Side-chain swaps in a minibinder against a DUF2695 protein

The target is a DUF2695 domain-containing protein from Phycicoccus sp.

Target sequence: MVGSVEEPKGELITLSESMTSPRGSECLFCYTYRMLSGLGCNGTLLWAARWRDLRAPRAKALERRLGDRGGYCDCEIFMNGWTASPTVTTYDFETDEEVWPNPMPACPGARRWSTQPCPLWLPISRQGGAW

Starting binder: NKKIKIIFIFYLFMQIVLEKLQNSMTKEEKEIYLELLQEEAEDIEYLIDEEEDEDSDEEMIRLLDEMLENYEELMEIIERAQ

Folding the sequences together gives this model.
């Protein structure tokens, strides 16, 4: 009677880890966007840091480098720092807006240990330029 | 000049680490060098990003990419070393 309660716990942990793991050579930004879209942002760099811990554990400056572009939580990475490449978006002239695909295409991959985006993402440029 | 500095550091690191690999590394040495190489590779990636943001110098971008590939290969070798 009591023993059956504890047996599903290990399966739930394994499934949770599988659902929140980076896929193949998925880059930091594709992973973080996928987690953000599916599970949301808690106001921190939770997903970006999880990716780092699993794929580039020695990238100890990640939070500083993301913060340099205004990314202080997972959602701010995409609000302030990086945007989808025009090669994958479409323009809707009814709304005068660039429309991102839903879902994003499969990540083409990133260099091993690299925290830089794959070609699906571009830095939001402005920032250092004219200002 | 930031670019000249990073090229100079690249040659210095490659020389030092390759020499260490021939003489074997302790576990602690491997981790120190892997962390240093990670930081240098990230600095190279930032320089590539800056170069693409300005009037880009395609020769400089090619050089930085080649340096980055060499660092990544070295990190793999160090990680596998007994």
């Amino acid at each position: 009677m009591v023993g059956s309660v504890e047996e599903p716990k290990g399966e739930l942990i394994t499934l949770s880890e599988s659902m929140t793991s980076p896929r193949g050579s998925e880059c930091l930004f594709c992973y973080t966007y996928r987690m953000l879209s599916g599970l949301g942002c808690n106001g921190t760099l939770l997903w970006a840091a999880r990716w780092r811990d699993l794929r580039a554990p020695r990238a100890k400056a990640l939070e500083r480098r993301l913060g340099d572009r205004g990314g202080y939580c997972d959602c701010e990475i995409f609000m302030n720092g990086w945007t989808a490449s025009p090669t994958v978006t479409t323009y809707d002239f009814e709304t005068d807006e660039e429309v991102w695909p839903n879902p994003m295409p499969a990540c083409p991959g990133a260099r091993r240990w690299s925290t830089q985006p794959c070609p699906l993402w571009l830095p939001i440029s402005r920032q250092g330029g004219a200002w | 000049n930031k670019k000249i500095k990073i090229i100079f550091i690249f040659y210095l690191f490659m020389q030092i680490v390759l020499e260490k690999l021939q003489n074997s590394m302790t576990k602690e040495e491997k981790e120190i060098y892997l962390e240093l190489l990670q930081e240098e590779a990230e600095d190279i990636e930032y320089l590539i990003d800056e170069e693409e943001d300005e009037d880009s110098d395609e020769e400089m971008i090619r050089l930085l990419d080649e340096m980055l590939e060499n660092y990544e290969e070295l990190m793999e070798i160090i990680e596998r070393a007994q």

All structures and binding effects described here come from computation, and none has been measured.

Trial 1. In the starting binder, E31 on helix 2 forms a salt bridge with target R58, and E69 on helix 3 grazes target R111. What do the swaps E31R and E69M do?

Prediction: The variant is expected to be a weaker binder, so the starting design remains the parent, the best design so far. No reliable bound structure emerges. An arginine facing R58 may turn attraction into repulsion, though either swap could be responsible.

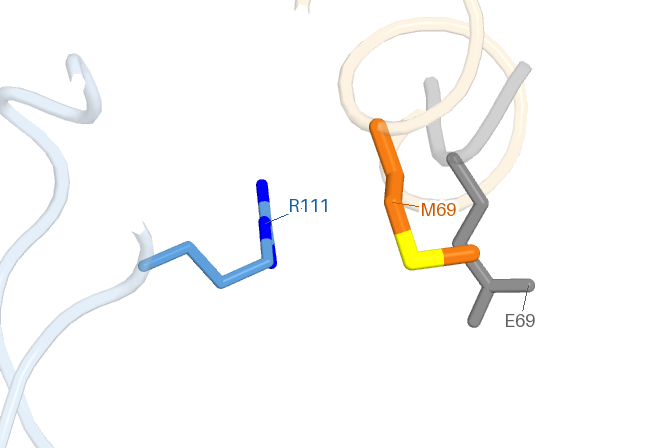
E69M beside target R111, with the old side chain gray, the new one orange and target residues blue. These views use one predicted model apiece and draw its polar contacts as dashes; a bond that most other predictions lack is treated as absent in the text.

Trial 2. Binder Q38, on helix 2, rests against target R58 and A59 and hydrogen-bonds to the backbone of W113. How does Q38W compare?

Prediction: It is inferior by the score and is dropped. The binder's placement becomes uncertain. Tryptophan is probably too bulky to sit between these target loops and make glutamine's backbone bond.

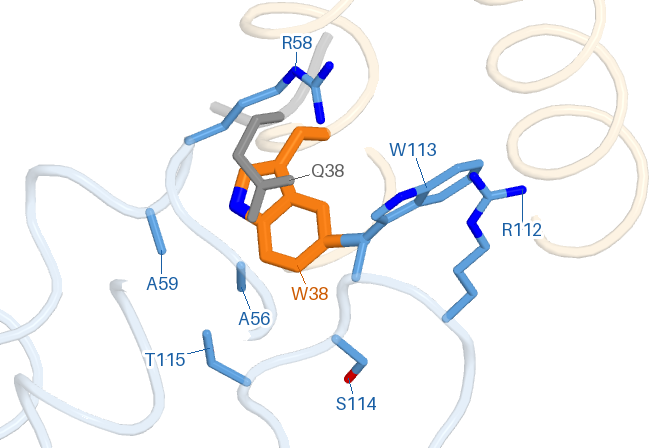
Q38W among target R58, A59 and W113.

Trial 3. On binder helix 2, L34 leans on target R58 and Y46 on target R65. What follows from L34E with Y46E?

Prediction: Predicted affinity is about the same, and the parent stays. Each new glutamate forms a salt bridge with its arginine, but the bridges from binder E31 to target R58 and binder E35 to target K60 disappear. Gains and losses may simply cancel.

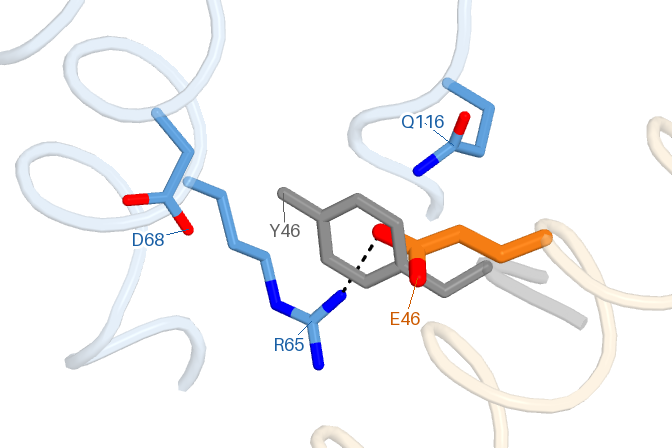
Y46E near target R65, D68 and Q116.

Trial 4. Binder E31 pairs with target R58, and binder D65, on helix 3, with target R111. What happens with E31A and D65K?

Prediction: Predicted affinity decreases, and neither swap is kept. The complex cannot be modelled with confidence. Both swaps remove an acid from beside an arginine, a plausible cost that cannot be divided between them.

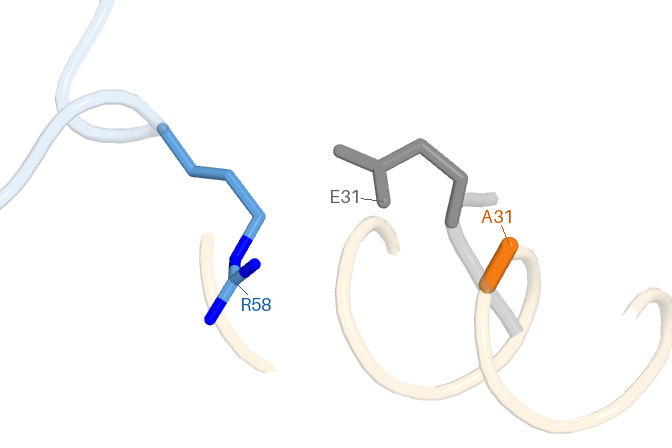
E31A beside target R58.

Trial 5. Binder E39 only brushes target R65, while E42, also on helix 2, lies against it in a salt bridge. How do E39D and E42P fare?

Prediction: The variant is predicted to bind more weakly and is set aside. Its position on the target is unresolved. Proline tends to disrupt a helix, making it the likelier cause, but it is not tested alone.

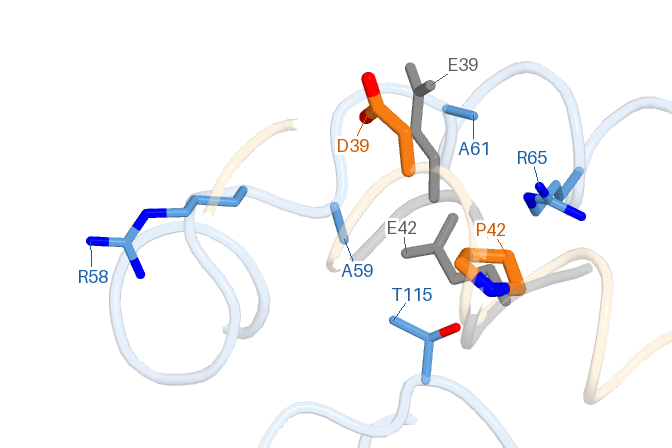
E42P and E39D laid onto the parent's pose, near target A59, A61 and R65.

Trial 6. Binder E72, on helix 3, lies along target R111 and forms a salt bridge with it. What does E72Y do?

Prediction: Predicted affinity increases, and this variant becomes the parent. Y72 touches target R111, W113 and S114, so broad ring contact seems worth more here than the charge pair. Elsewhere, binder E42 and D43 lose their bridges to target R65, and E42 now hydrogen-bonds to the backbone of target K60 and A61.

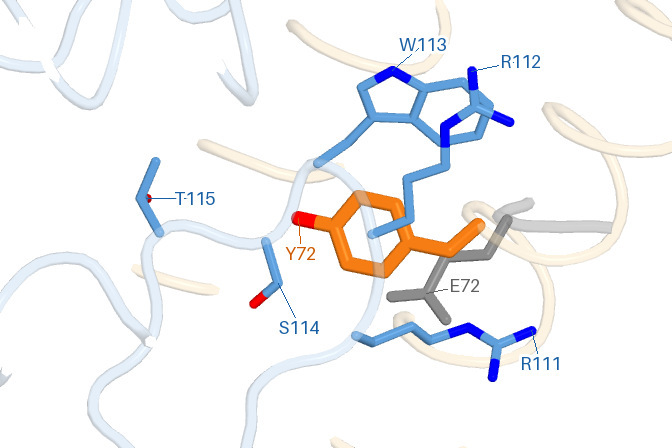
E72Y beside target R111, W113 and S114.

Trial 7. Binder E31 still has its salt bridge to target R58. What is the effect of E31G?

Prediction: This design is inferior by the score and is discarded. It has no dependable docked arrangement. As a lone swap, it suggests that the glutamate matters, although glycine may also loosen the helix.

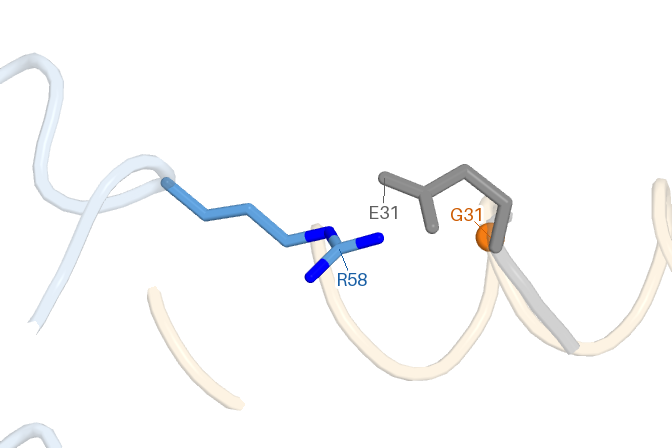
E31G beside target R58.

Trial 8. Binder E42 sits against target A59 and A61 and hydrogen-bonds to the backbone of K60, A61 and L62. How does E42K compare?

Prediction: It is expected to be a much weaker binder, and the parent stands. No trustworthy complex is found. Lysine cannot accept hydrogen bonds from backbone NH groups, and it brings positive charge to an already basic patch, either of which could explain the loss.

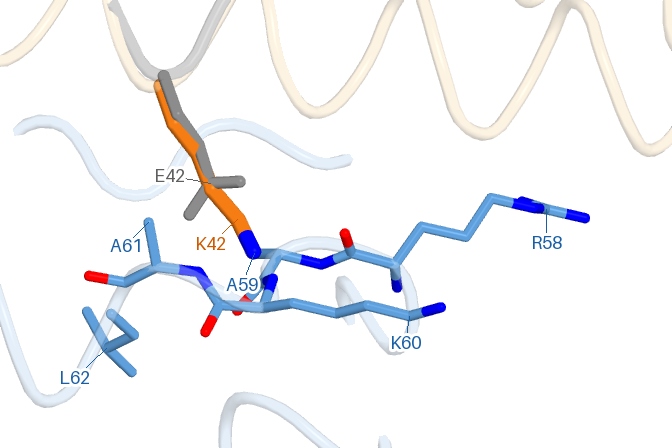
E42K laid onto the parent's pose, near target K60, A61 and L62.

Trial 9. Binder Q38 contacts target R58, A59 and the W113 backbone, while binder D65 now just skims target Q116. What comes of Q38R with D65T?

Prediction: Predicted affinity decreases sharply, so both are left behind. The binding geometry is unclear. Crowding and repulsion beside target R58 are plausible, though D65T may contribute.

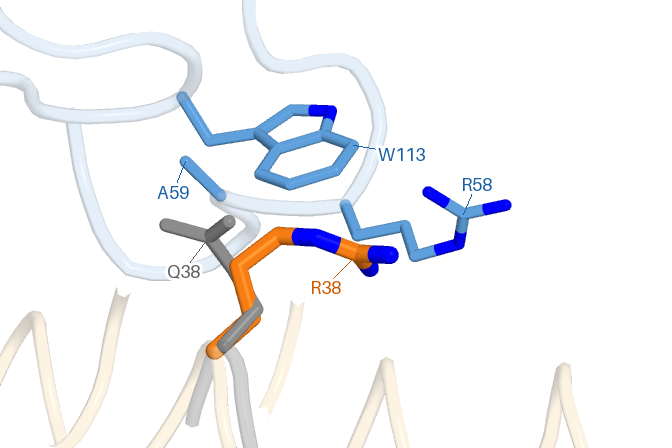
Q38R laid onto the parent's pose, near target R58, A59 and W113.

Trial 10. Binder D65 lightly touches target Q116, and binder Y72 covers target R111, W113 and S114. What do D65L and Y72D do?

Prediction: The variant is predicted to bind more weakly and is not kept. It cannot be placed reliably. A short aspartate is unlikely to cover the ring's footprint, but the two swaps are not separated.

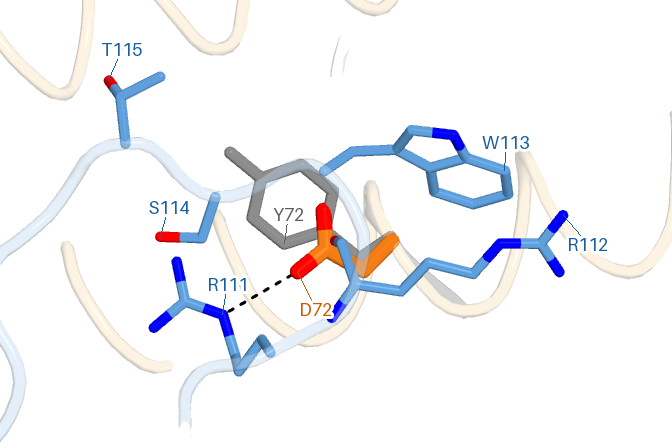
Y72D beside target R111, W113 and S114.

Trial 11. Binder L34 rests on target R58, and binder E42 bonds to the target backbone from K60 to L62. How do L34M and E42Q fare?

Prediction: The pair is superior by the score, and both enter the parent. M34 keeps the R58 contact and also reaches target W113. Q42 retains the bonds to K60 and A61 but loses that to L62, suggesting that this site needs hydrogen bonding more than charge. Neither swap can be credited alone.

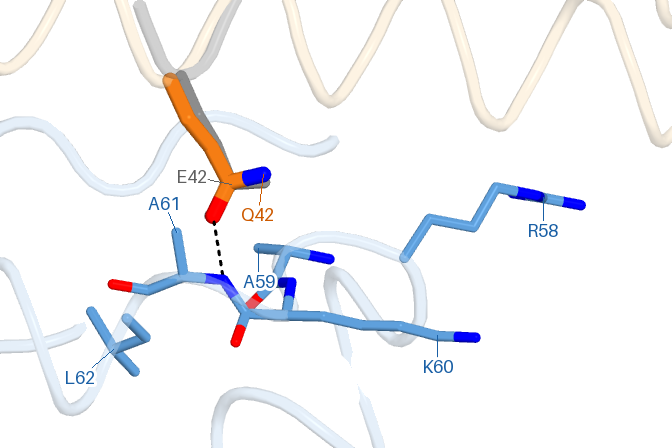
E42Q beside target A59, K60, A61 and L62.

Trial 12. Binder E31 pairs with target R58, and binder Y72 lies over target R111, W113 and S114. What follows from E31Y with Y72F?

Prediction: Predicted affinity decreases greatly, and the parent is unchanged. No convincing bound model results. Replacing E31 was costly on its own in trial 7, so this does not show that the tyrosine's hydroxyl is needed.

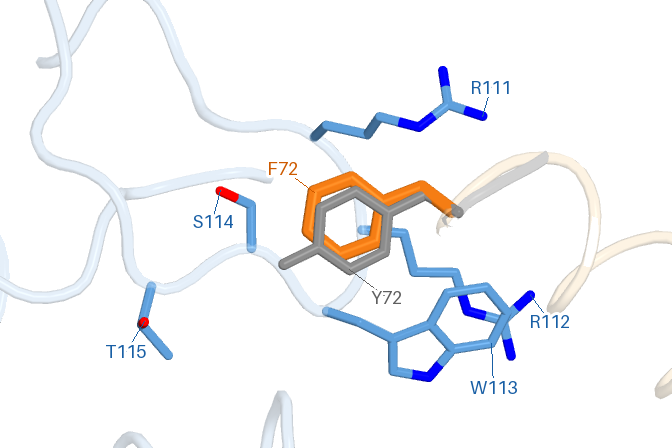
Y72F laid onto the parent's pose, near target R111, W113 and S114.

Trial 13. Binder Y72 has the same contacts with target R111, W113 and S114. What does Y72M do by itself?

Prediction: It is predicted to bind far more weakly and is dropped. The docking is again uncertain. A flexible, greasy chain apparently cannot stand in for tyrosine's flat ring and polar tip.

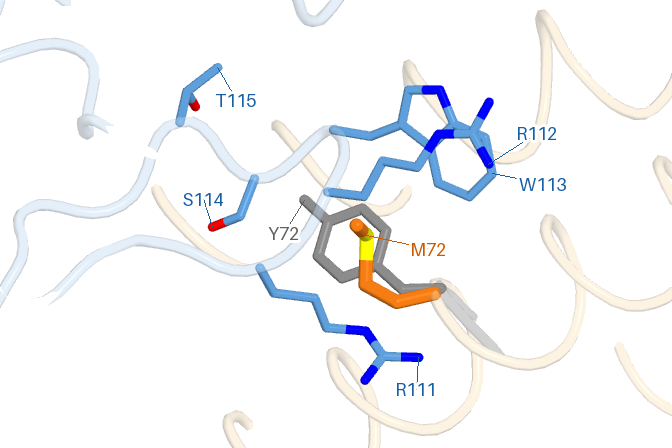
Y72M laid onto the parent's pose, near target R111, W113 and S114.

Trial 14. Binder D53, late in helix 2, forms a salt bridge with target R69, touches S125 and hydrogen-bonds to the R126 backbone. How does D53A compare?

Prediction: It is expected to be a much stronger binder and becomes the parent. A53 gives up those interactions and nestles against target P123. The contacts alone do not explain so large a gain. Alanine may stabilize the helix or avoid the cost of burying a charge.

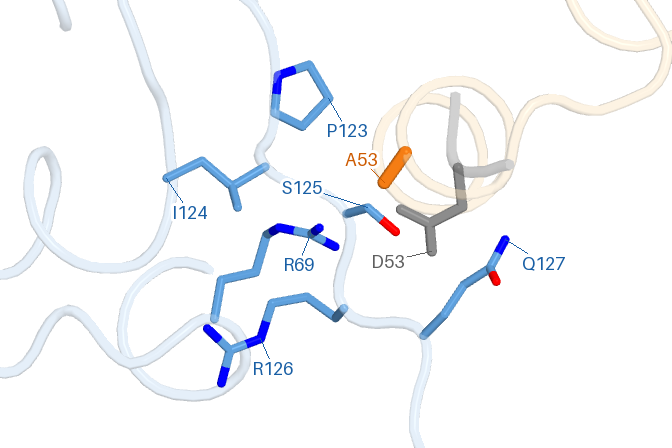
D53A near target R69, P123, S125 and R126.

Trial 15. On binder helix 2, E45 and D49 both form salt bridges with target R65, and E45 also hydrogen-bonds to target T115 and touches Q116. What happens with E45H and D49Q?

Prediction: The variant is far inferior by the score, so both acids stay. No well-defined complex is obtained. Leaving target R65 without these charge partners is a likely reason, though each swap's share is unknown.

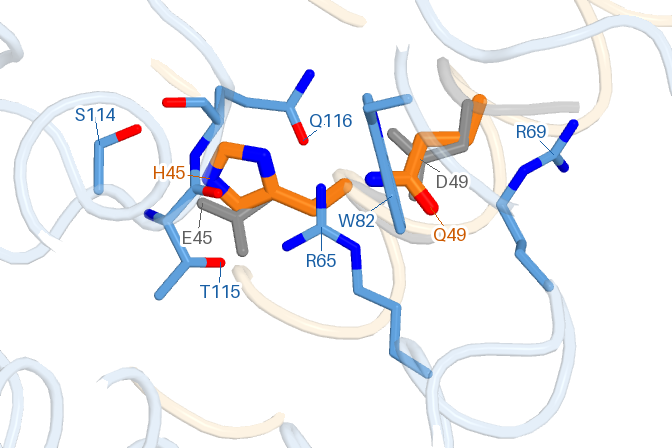
E45H and D49Q laid onto the parent's pose, near target R65, T115 and Q116.

Trial 16. Binder I48, on helix 2, presses on target Q116, while binder E76, on helix 3, pairs with target R111 and touches W113. What do I48V and E76D do?

Prediction: This design is predicted to bind more tightly, and both swaps are carried forward. V48 hardly reaches Q116, which now meets binder D65 and L68. D76 bridges target R111 and R112 and hydrogen-bonds to W113, while binder E45 gains a bond to target S114. The shorter side chains may let this loop settle better, but neither is tested alone.

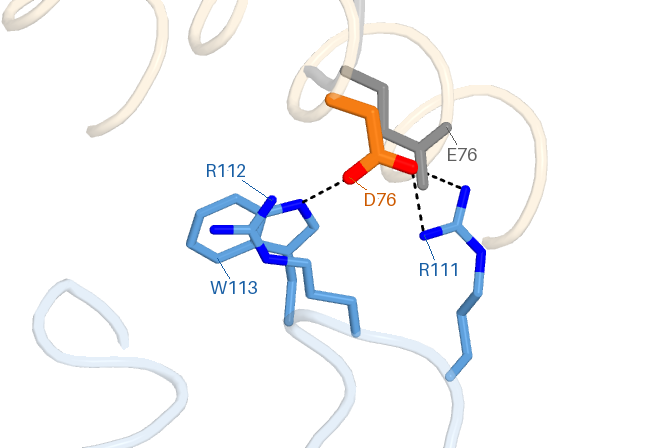
E76D beside target R111, R112 and W113.

Trial 17. Binder E52, on helix 2, touches target P123, and binder Y72 spans target R111, W113 and S114. How do E52K and Y72V fare?

Prediction: The variant is expected to be a weaker binder and is not adopted. K52 still touches P123, but V72 reaches only R111, and binder D76 loses its R111 bridge and W113 hydrogen bond. Reduced coverage of the loop probably hurts, though the added positive charge may too.

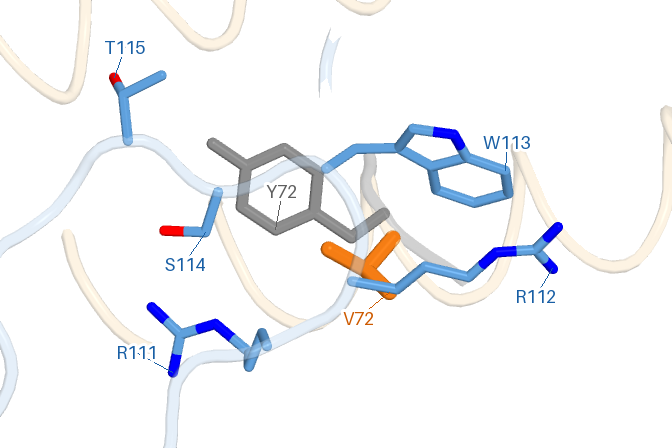
Y72V beside target R111, W113 and S114.

Trial 18. Binder E39 has no lasting target contact, and binder D65 hydrogen-bonds to target Q116. What comes of E39N with D65Q?

Prediction: Predicted affinity is essentially unchanged, and the parent stays. N39 grazes target R58, and Q65 keeps the Q116 bond, although binder L68 loses touch with that residue. Neither position appears to need its charge.

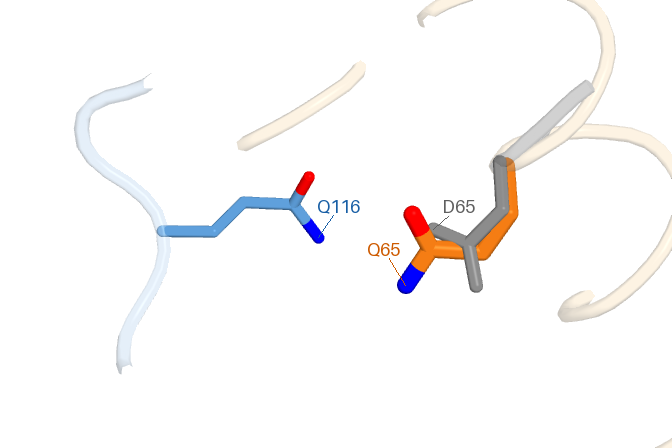
D65Q beside target Q116.

The best design is the one from trial 16, which is far superior to the start by the score and has a confidently modelled interface. It carries L34M, E42Q, I48V, D53A, E72Y and E76D.

Final binder: NKKIKIIFIFYLFMQIVLEKLQNSMTKEEKEIYMELLQEEAQDIEYLVDEEEAEDSDEEMIRLLDEMLENYYELMDIIERAQ

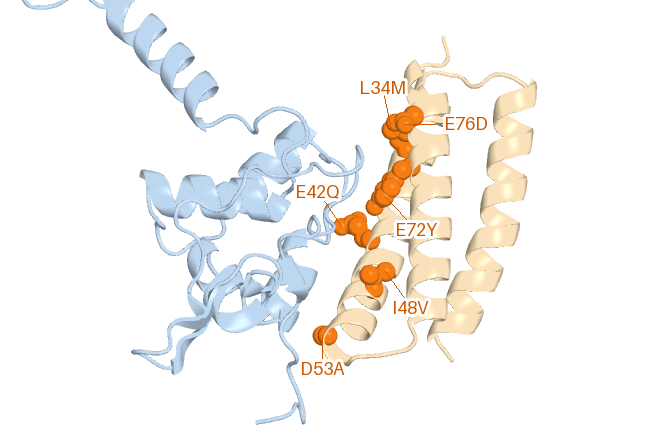
The final complex, with the target pale blue, the binder pale orange and side chains that differ from the start as orange spheres.

The predictions favor a binder that meets this arginine-rich surface with well-placed acids: binder E31 at target R58, E45 and D49 at target R65, and D76 at target R111 and R112. They also favor uncharged side chains against the target's loops. Binder Y72 covers target R111, W113 and S114, M34 reaches R58 and W113, Q38 and Q42 hydrogen-bond to exposed target backbone, and a small alanine at binder 53 fits beside target P123. The cases for M34, Q42, E45, D49 and D76 rest on paired swaps.

The predictions argue against positive charge near the target's basic residues, bulk at binder 38, proline or glycine at the helix 2 positions tried, and giving up the tyrosine at binder 72. They do not reward every salt bridge, since both single swaps that raise predicted affinity remove one.